The target is phiCh1-VP81, a viral protein, of which the chain studied here may be one domain. The binder is a nanobody of 126 residues. Every structure and every outcome described below is computed by a structural model; the effects are likely, but none has been verified by measurement.

Target sequence: MTEEIDVHVTATAKSKAFRMYTERELVDIARSAYRGDLRTFQKGNQSEFHALSEDYAVVIKPENGGLVVITQMHQHEDYNRAEVYRYVDSIRSASTDDRGDRRVES

Starting binder sequence: QVQLVESGGGLVQAGGSLRLSCAVSGRVFRVYAVGWFRQAPGKEREFVAGIRASGGKTYVADSAKGRFTISRDNAKNSVYLQMDSLKPEDTALYYCAAVDLLLGGGERGFYEADYWGQGTQVTVSS

Structure prediction before any mutation:
Amino acid sequence: MTEEIDVHVTATAKSKAFRMYTERELVDIARSAYRGDLRTFQKGNQSEFHALSEDYAVVIKPENGGLVVITQMHQHEDYNRAEVYRYVDSIRSASTDDRGDRRVES
Amino acid sequence: QVQLVESGGGLVQAGGSLRLSCAVSGRVFRVYAVGWFRQAPGKEREFVAGIRASGGKTYVADSAKGRFTISRDNAKNSVYLQMDSLKPEDTALYYCAAVDLLLGGGERGFYEADYWGQGTQVTVSS
């Protein structure tokens, strides 16, 4: 018995592999998201969640003790990019290396 | 926690070659993009080359095109930077960096990497 959660990839998700992720890559992403190694969003009225990987999103649903990859898409086509950027910015801008003045930036 | 360890730096004569390695934590290697940066004394850190987690899509800075090649070996959880036709101007501390989100796409996304290695020195003598 494997140590990793079982993942099933639907025909819909596989059909988009030409320009996005292959089936093996989608399995890796689903497992990584399950482990907490990727950022995820879950819409409040659905059981599925969206794993963010590079500039794509992978839609995943827990089912029958495993995961089903329902589809994949480009992030900017299906998300408010401002929300994603604010989330990433909040993590990255926690640094305290602002310079001496009201920077300036610098 | 993500860890990156560079190796392969050294002293080489102009026109020579080096191959840098970046070993990435196996847990995230297959889903993170990896980039190489360099920084010479007194200069800003600059992007050299990057590779996506999937499909082997690569990006190479103009200063390195035709001379440097980036590749990924999933079996060894490593990314390589093959540097050929080295010039004294390539002298720098070379860092690898790992990023799970490529916001903005292309090489710009690598500048926002969350994880960085310690660096490996490359010195090219004339």
């Amino acid at each position: 018995m494997t140590e990793e959660i079982d993942v099933h990839v639907t025909a819909t998700a596989k059909s988009k592999a030409f320009r996005m992720y292959t089936e093996r890559e989608l399995v890796d992403i689903a497992r990584s998201a399950y482990r907490g190694d990727l950022r995820t969003f879950q819409k409040g009225n659905q059981s599925e969640f969206h794993a963010l990987s590079e500039d794509y999103a992978v839609v995943i649903k827990p089912e029958n003790g495993g995961l089903v990859v329902i589809t994949q898409m480009h992030q900017h086509e299906d998300y408010n990019r401002a929300e994603v950027y604010r989330y990433v910015d909040s993590i990255r801008s926690a640094s305290t290396d602002d310079r001496g003045d009201r920077r300036v930036e610098s | 926690q993500v860890q990156l360890v560079e190796s392969g730096g050294g002293l080489v004569q102009a026109g020579g070659s080096l191959r840098l390695s970046c070993a990435v934590s196996g847990r995230v290697f297959r889903v993170y993009a990896v980039g190489w940066f360099r920084q010479a004394p007194g200069k800003e850190r600059e992007f050299v080359a990057g590779i996506r987690a999937s499909g082997g899509k690569t990006y190479v800075a103009d200063s390195a095109k035709g001379r440097f090649t980036i590749s990924r070996d999933n079996a060894k959880n490593s990314v390589y930077l093959q540097m050929d036709s080295l010039k004294p101007e390539d002298t720098a501390l070379y860092y690898c960096a790992a990023v799970d989100l490529l916001l903005g796409g292309g090489e710009r996304g690598f500048y926002e990497a969350d994880y960085w290695g310690q660096g490996t020195q490359v010195t090219v003598s004339s």

Residues are numbered sequentially along each chain, so binder positions do not follow an antibody numbering scheme. In the predicted complex, the starting design lays all three CDRs across a target surface rich in charge. In CDR1, binder R27 and R30 form salt bridges with target D37 and D28, while V31 sits against D28, I29, S32 and L38. In CDR2, R52 pairs with the acidic loop residues E54 and D55. In CDR3, the backbones of D100 and L102 bond to the backbone of E54, L101 covers R39, L52 and V88, and D100 and D114 both pair with R39. This is the first working design.

The first candidate carries A53I in CDR2, where the backbone of binder A53 hydrogen-bonds to target E54. A53I is likely a poorer binder than the working design, which therefore stands. The model finds no reliable placement for I53. The larger, branched side chain may crowd a spot where alanine lets the backbone come close.

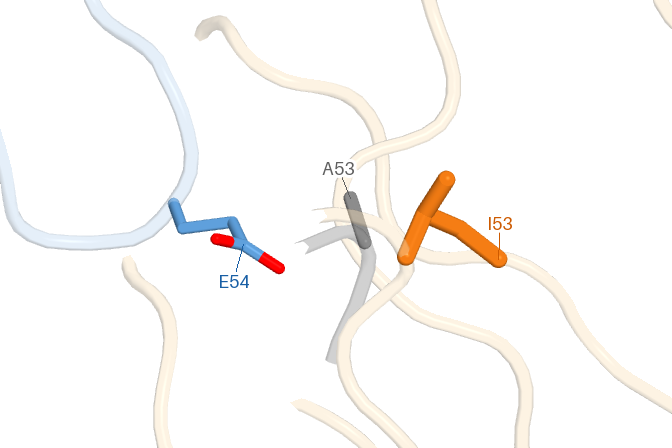
Close-up of A53I laid onto the earlier design's pose, with the old side chain gray, the new one orange and target residue E54 blue. Each close-up shows one of several predicted models, with close polar atoms joined by dashes; the discussion ignores those that don't recur across predictions.

The next substitution is V28Y in CDR1, where binder V28 rests against target D37. As a result of V28Y, predicted affinity decreases, and the working design is retained. Y28 has no dependable position in the model. A plausible reason is bulk: the aromatic ring is much larger than the valine side chain it replaces.

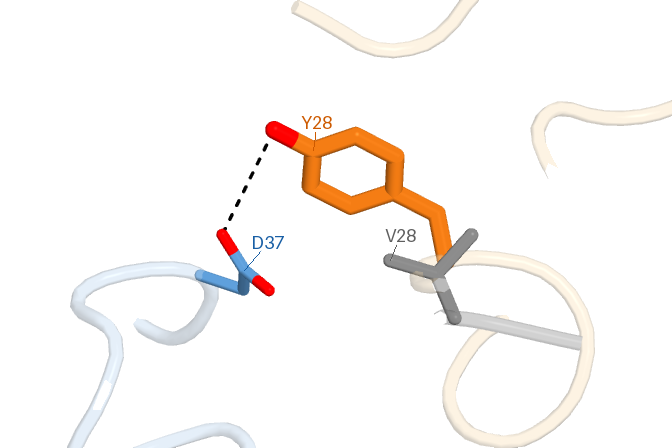
Close-up of V28Y beside target residue D37.

E112D shortens an acidic side chain in CDR3. Binder E112 reaches the target through its backbone, which bonds to R92. For the mutant E112D, target binding is predicted to be preserved, at about the same level, and the substitution is not carried forward. D112 keeps no steady contact, and R27 loses its backbone bond to target R35. Since neither loss registers, both contacts probably contribute little.

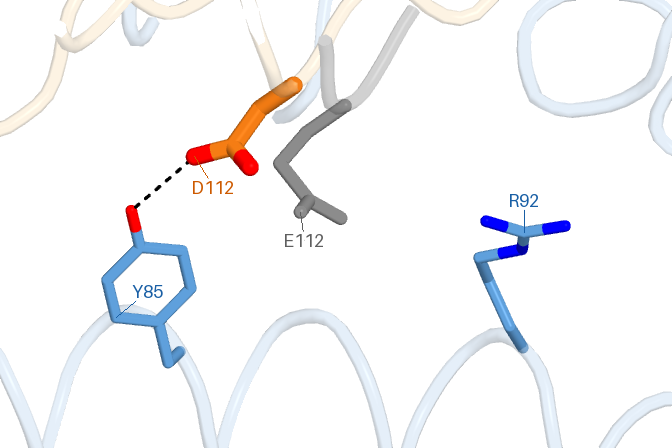
Close-up of E112D near target residues Y85 and R92.

D100S also lies in CDR3. Binder D100 forms a salt bridge with target R39 and a backbone-to-backbone hydrogen bond with E54. Between D100S and the working design, the predicted advantage in binding goes to the variant, which becomes the working design. The pose shifts; S100 gives up the salt bridge but keeps the backbone bond. Removing a negative charge so close to acidic E54 may ease repulsion by more than the lost pairing costs.

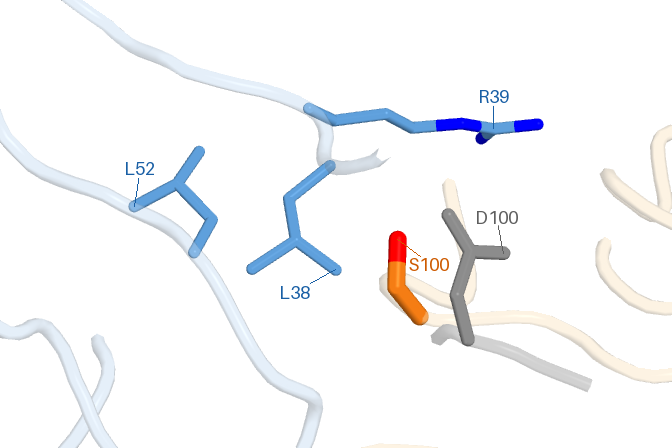
Close-up of D100S near target residues L38, R39 and L52.

In CDR2, S54Y replaces a small polar residue with a large aromatic one. In the current pose, binder S54 makes only slight contact with target D55. With S54Y, binding is predicted to improve, and the substitution is kept. The pose shifts again: Y54 now lies against Y21, E25, D28 and I29 and hydrogen-bonds to D28, while R27 gains contact with R35. The likely benefit is a side chain that offers both a broad ring and a polar hydroxyl.

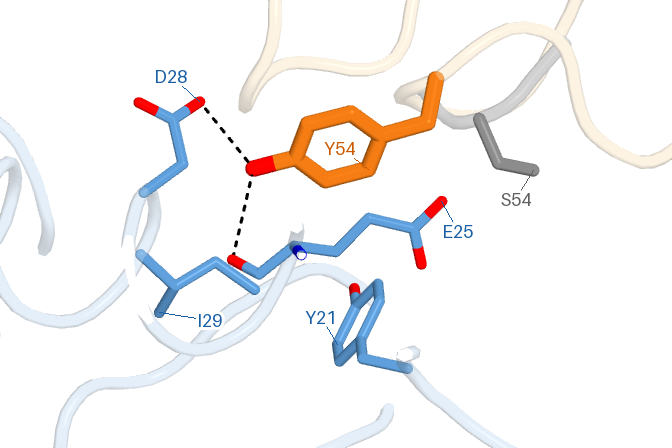
Close-up of S54Y, the old binder laid onto the new pose, with target residues Y21, E25, D28 and I29.

Consider next Y32R, in CDR1, where the side chain of binder Y32 hydrogen-bonds to the backbone of target D37. It is predicted to hurt binding to the target, and badly, so the working design does not change. R32 cannot be placed with confidence. Arginine could still form hydrogen bonds, so the loss may reflect the exchange of a neutral ring for a flexible, charged chain.

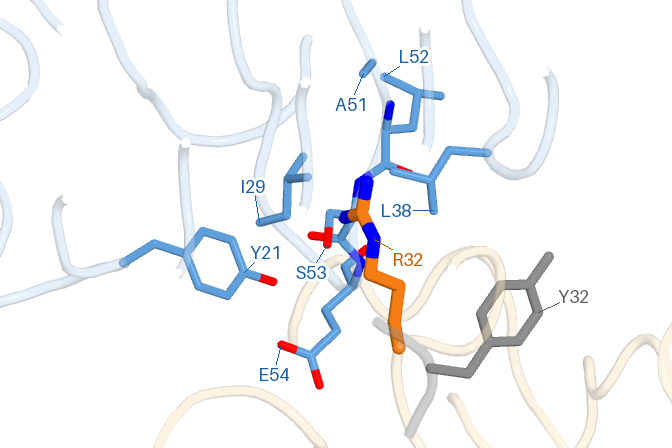
Close-up of Y32R laid onto the earlier design's pose, with target residues Y21, I29, L38, A51, L52, S53 and E54.

S100V returns to CDR3, where binder S100 contacts the target through its backbone bond to E54. The S100V candidate is likely a poorer binder than the working design and is set aside. V100 retains the bond to E54, though R27 loses its contact with R35. Valine is as uncharged as serine, so neutrality alone does not appear to be enough here; the polarity of serine may matter too.

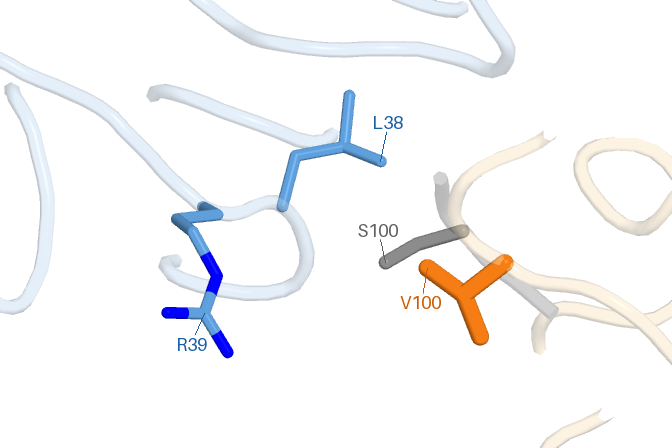
Close-up of S100V near target residues L38 and R39.

L102N alters the neighbouring stretch of CDR3. Binder L102 makes a backbone-to-backbone bond with target E54 and also lays its side chain against that residue. As a result of L102N, affinity is predicted to decrease sharply, and the substitution is dropped. N102 keeps the backbone bond but not the side-chain contact, and R27 again separates from R35. The polar amide is probably a poor substitute for leucine's greasy surface.

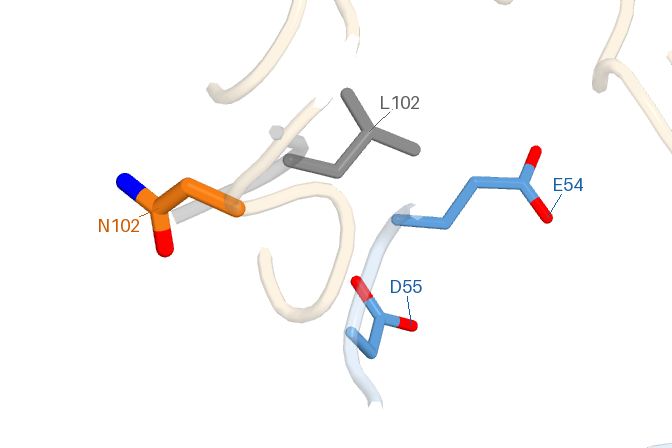
Close-up of L102N near target residues E54 and D55.

A33Y+Y54F joins a change in CDR1 to one in CDR2. Binder A33 merely grazes target E54, whereas Y54 covers Y21, E25, D28 and I29 and hydrogen-bonds to D28. For the mutant A33Y+Y54F, target binding is predicted to be greatly diminished, and the working design remains in place. Neither new side chain settles into a trusted position. Phenylalanine lacks the hydroxyl needed for the bond to D28, and tyrosine adds bulk at position 33, but the pair cannot show which matters more.

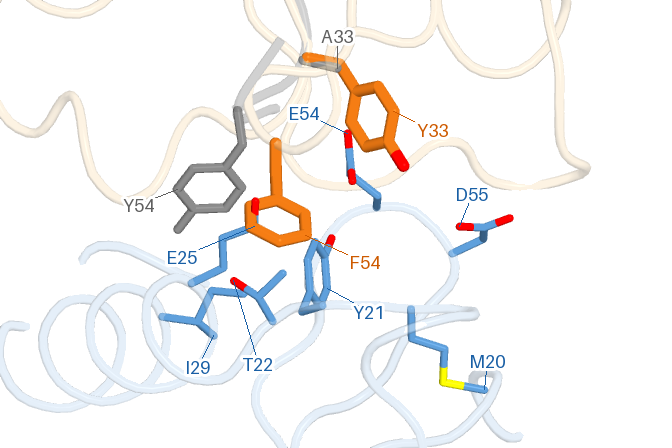
Close-up of A33Y+Y54F laid onto the earlier design's pose, with target residues M20, Y21, T22, E25, I29, E54 and D55.

L102S+L103A trims two adjacent leucines in CDR3. Binder L102 bonds to and lies against target E54, while L103 has only a marginal contact with Q75. Between L102S+L103A and the working design, the predicted advantage goes to the working design by a wide margin. The model locates neither S102 nor A103 reliably. Both substitutions remove hydrophobic surface, a likely cause, though their separate shares are unknown.

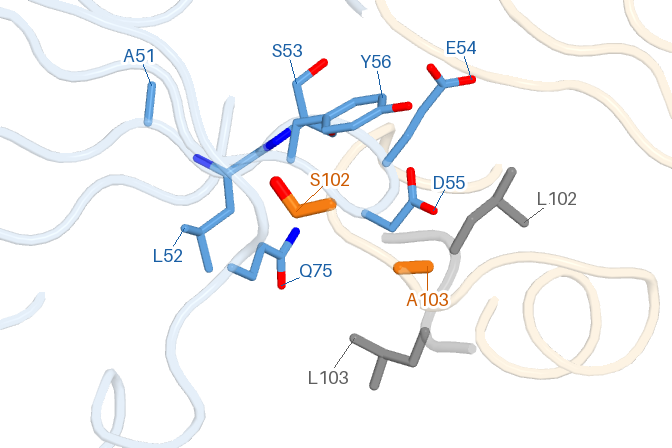
Close-up of L102S+L103A laid onto the earlier design's pose, with target residues A51, L52, S53, E54, D55, Y56 and Q75.

V28A+V99T pairs a CDR1 position with one in CDR3. Binder V28 rests against target D37; V99 has no steady contact with the target. With V28A+V99T, binding is predicted to improve, and both substitutions enter the working design. A28 still touches D37, and T99 remains without a contact. The contacts do not explain the gain, nor can it be assigned to either substitution.

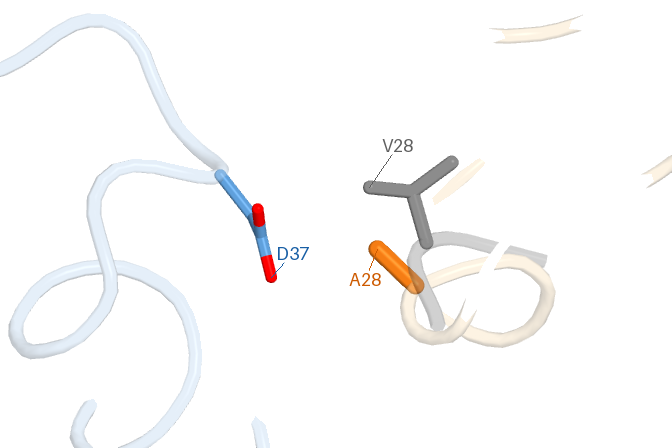
Close-up of V28A beside target residue D37.

A53Y+G105L places larger side chains in CDR2 and CDR3. Binder A53 now both bonds through its backbone to target E54 and sits against it; G105 has a faint contact with D55. Taken together, A53Y+G105L is predicted to hurt binding to the target severely, so neither substitution is adopted. Y53 and L105 both lack a credible placement. Added bulk is a reasonable suspect at either site.

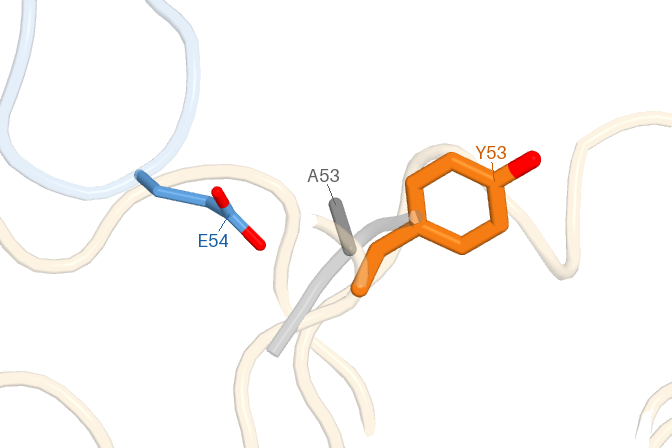
Close-up of A53Y beside target residue E54.

Y54S restores serine at the CDR2 position where binder Y54 spans target Y21, E25, D28 and I29 and bonds to D28. The Y54S candidate is likely a far poorer binder than the working design, which keeps its tyrosine. S54 contacts only E25, to which it also hydrogen-bonds. The small side chain presumably cannot replace the wide contact made by the ring.

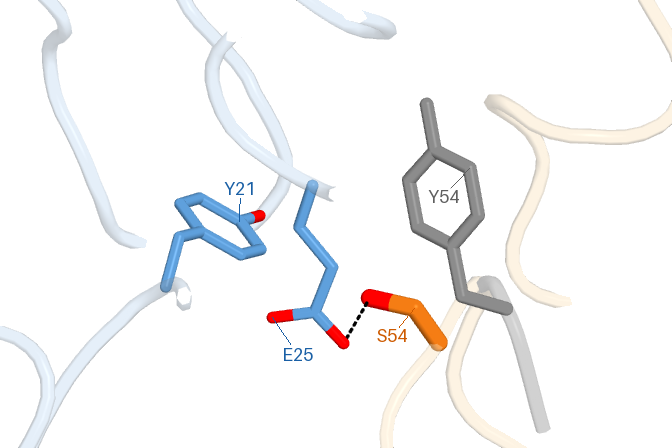
Close-up of Y54S, the old binder laid onto the new pose, with target residues Y21 and E25.

A53V+S100Q changes two binder positions that meet target E54: A53 through a backbone bond and close contact, S100 through a backbone-to-backbone bond. As a result of A53V+S100Q, affinity is predicted to fall steeply, and the working design persists. V53 and Q100 are both left without a confident position. Each is larger than the residue it replaces, which may disturb the approach to E54, but the two effects cannot be separated.

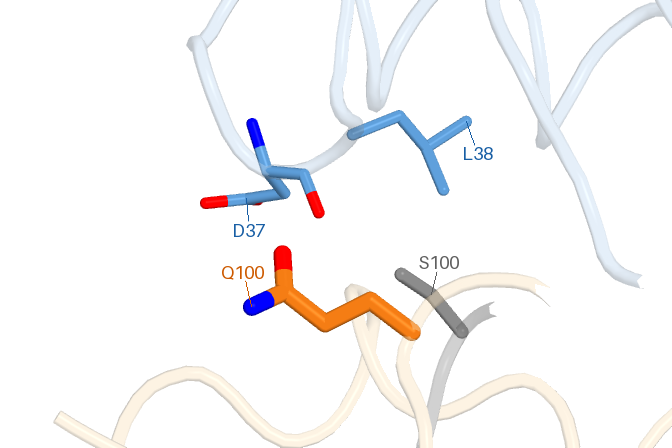
Close-up of S100Q laid onto the earlier design's pose, with target residues D37 and L38.

R30P+A53I combines CDR1 and CDR2. Binder R30 forms a salt bridge with target D28, and A53 keeps its backbone bond and contact with E54. For the mutant R30P+A53I, target binding is predicted to be strongly diminished, and nothing is carried forward. No firm placement emerges for P30 or I53. Proline has no charge with which to pair with D28, a probable part of the loss, alongside the bulk added at position 53.

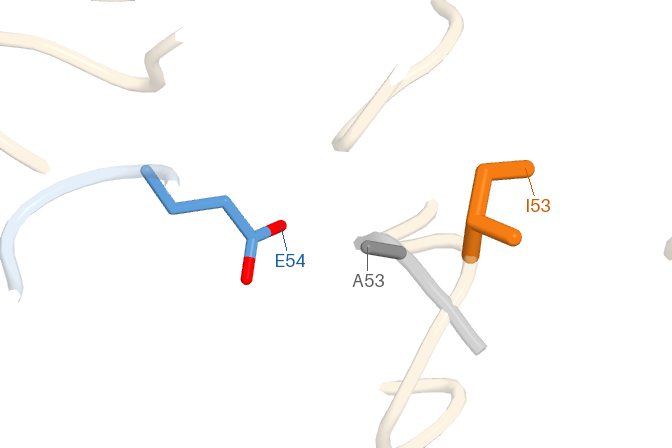
Close-up of A53I laid onto the earlier design's pose, beside target residue E54.

L102I exchanges one hydrophobic residue for its isomer at the CDR3 position where binder L102 bonds to and rests against target E54. Between L102I and the working design, the predicted advantage in binding goes to the working design, which is left unaltered. I102 reproduces both contacts with E54, so the contacts do not account for the drop. The different branching of the side chain may be responsible.

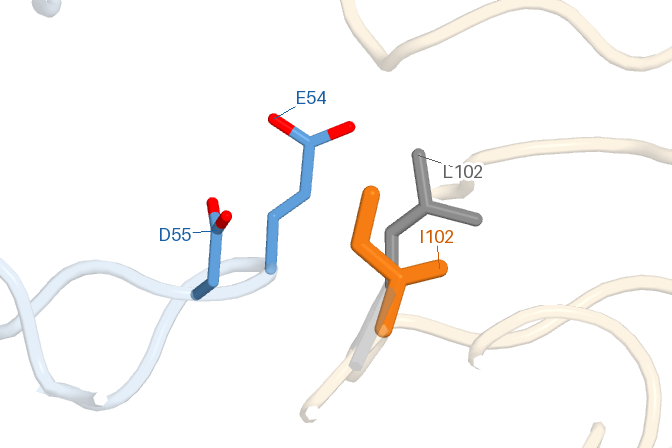
Close-up of L102I near target residues E54 and D55.

The best design overall is thus the starting nanobody with V28A, S54Y, V99T and D100S. It is predicted to bind far better than the start, and the model is confident of its interface.

Final binder sequence: QVQLVESGGGLVQAGGSLRLSCAVSGRAFRVYAVGWFRQAPGKEREFVAGIRAYGGKTYVADSAKGRFTISRDNAKNSVYLQMDSLKPEDTALYYCAATSLLLGGGERGFYEADYWGQGTQVTVSS

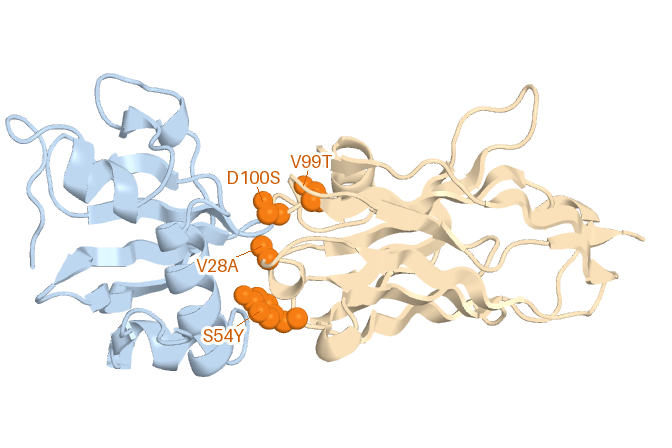
The whole final complex, with the target pale blue, the binder pale orange and the side chains that differ from the start shown as orange spheres.

For this target, the predictions favor a binder that matches an acidic surface with well-placed positive charge and one broad aromatic contact. Binder R27, R30 and R52 supply the charge, facing D37, D28, and E54 with D55; of these, only R30 is tested, and only alongside A53I. Position 54 calls for tyrosine: serine is too small, and phenylalanine fares badly, though only in company with A33Y. Position 53 favors alanine, since isoleucine alone is worse and every pair that enlarges this residue fails heavily. Position 100 favors serine over aspartate and valine, with glutamine doubtful because it is tried only with A53V. Position 102 favors leucine itself, as even isoleucine falls short. Position 28 disfavors tyrosine and accepts alanine, whose own contribution remains unresolved beside V99T. Tyrosine at position 32 is best not exchanged for arginine, although its contact with D37 is not among those of the final interface. What to avoid, then, is bulk beside E54, negative charge at position 100, and polar replacements for L102.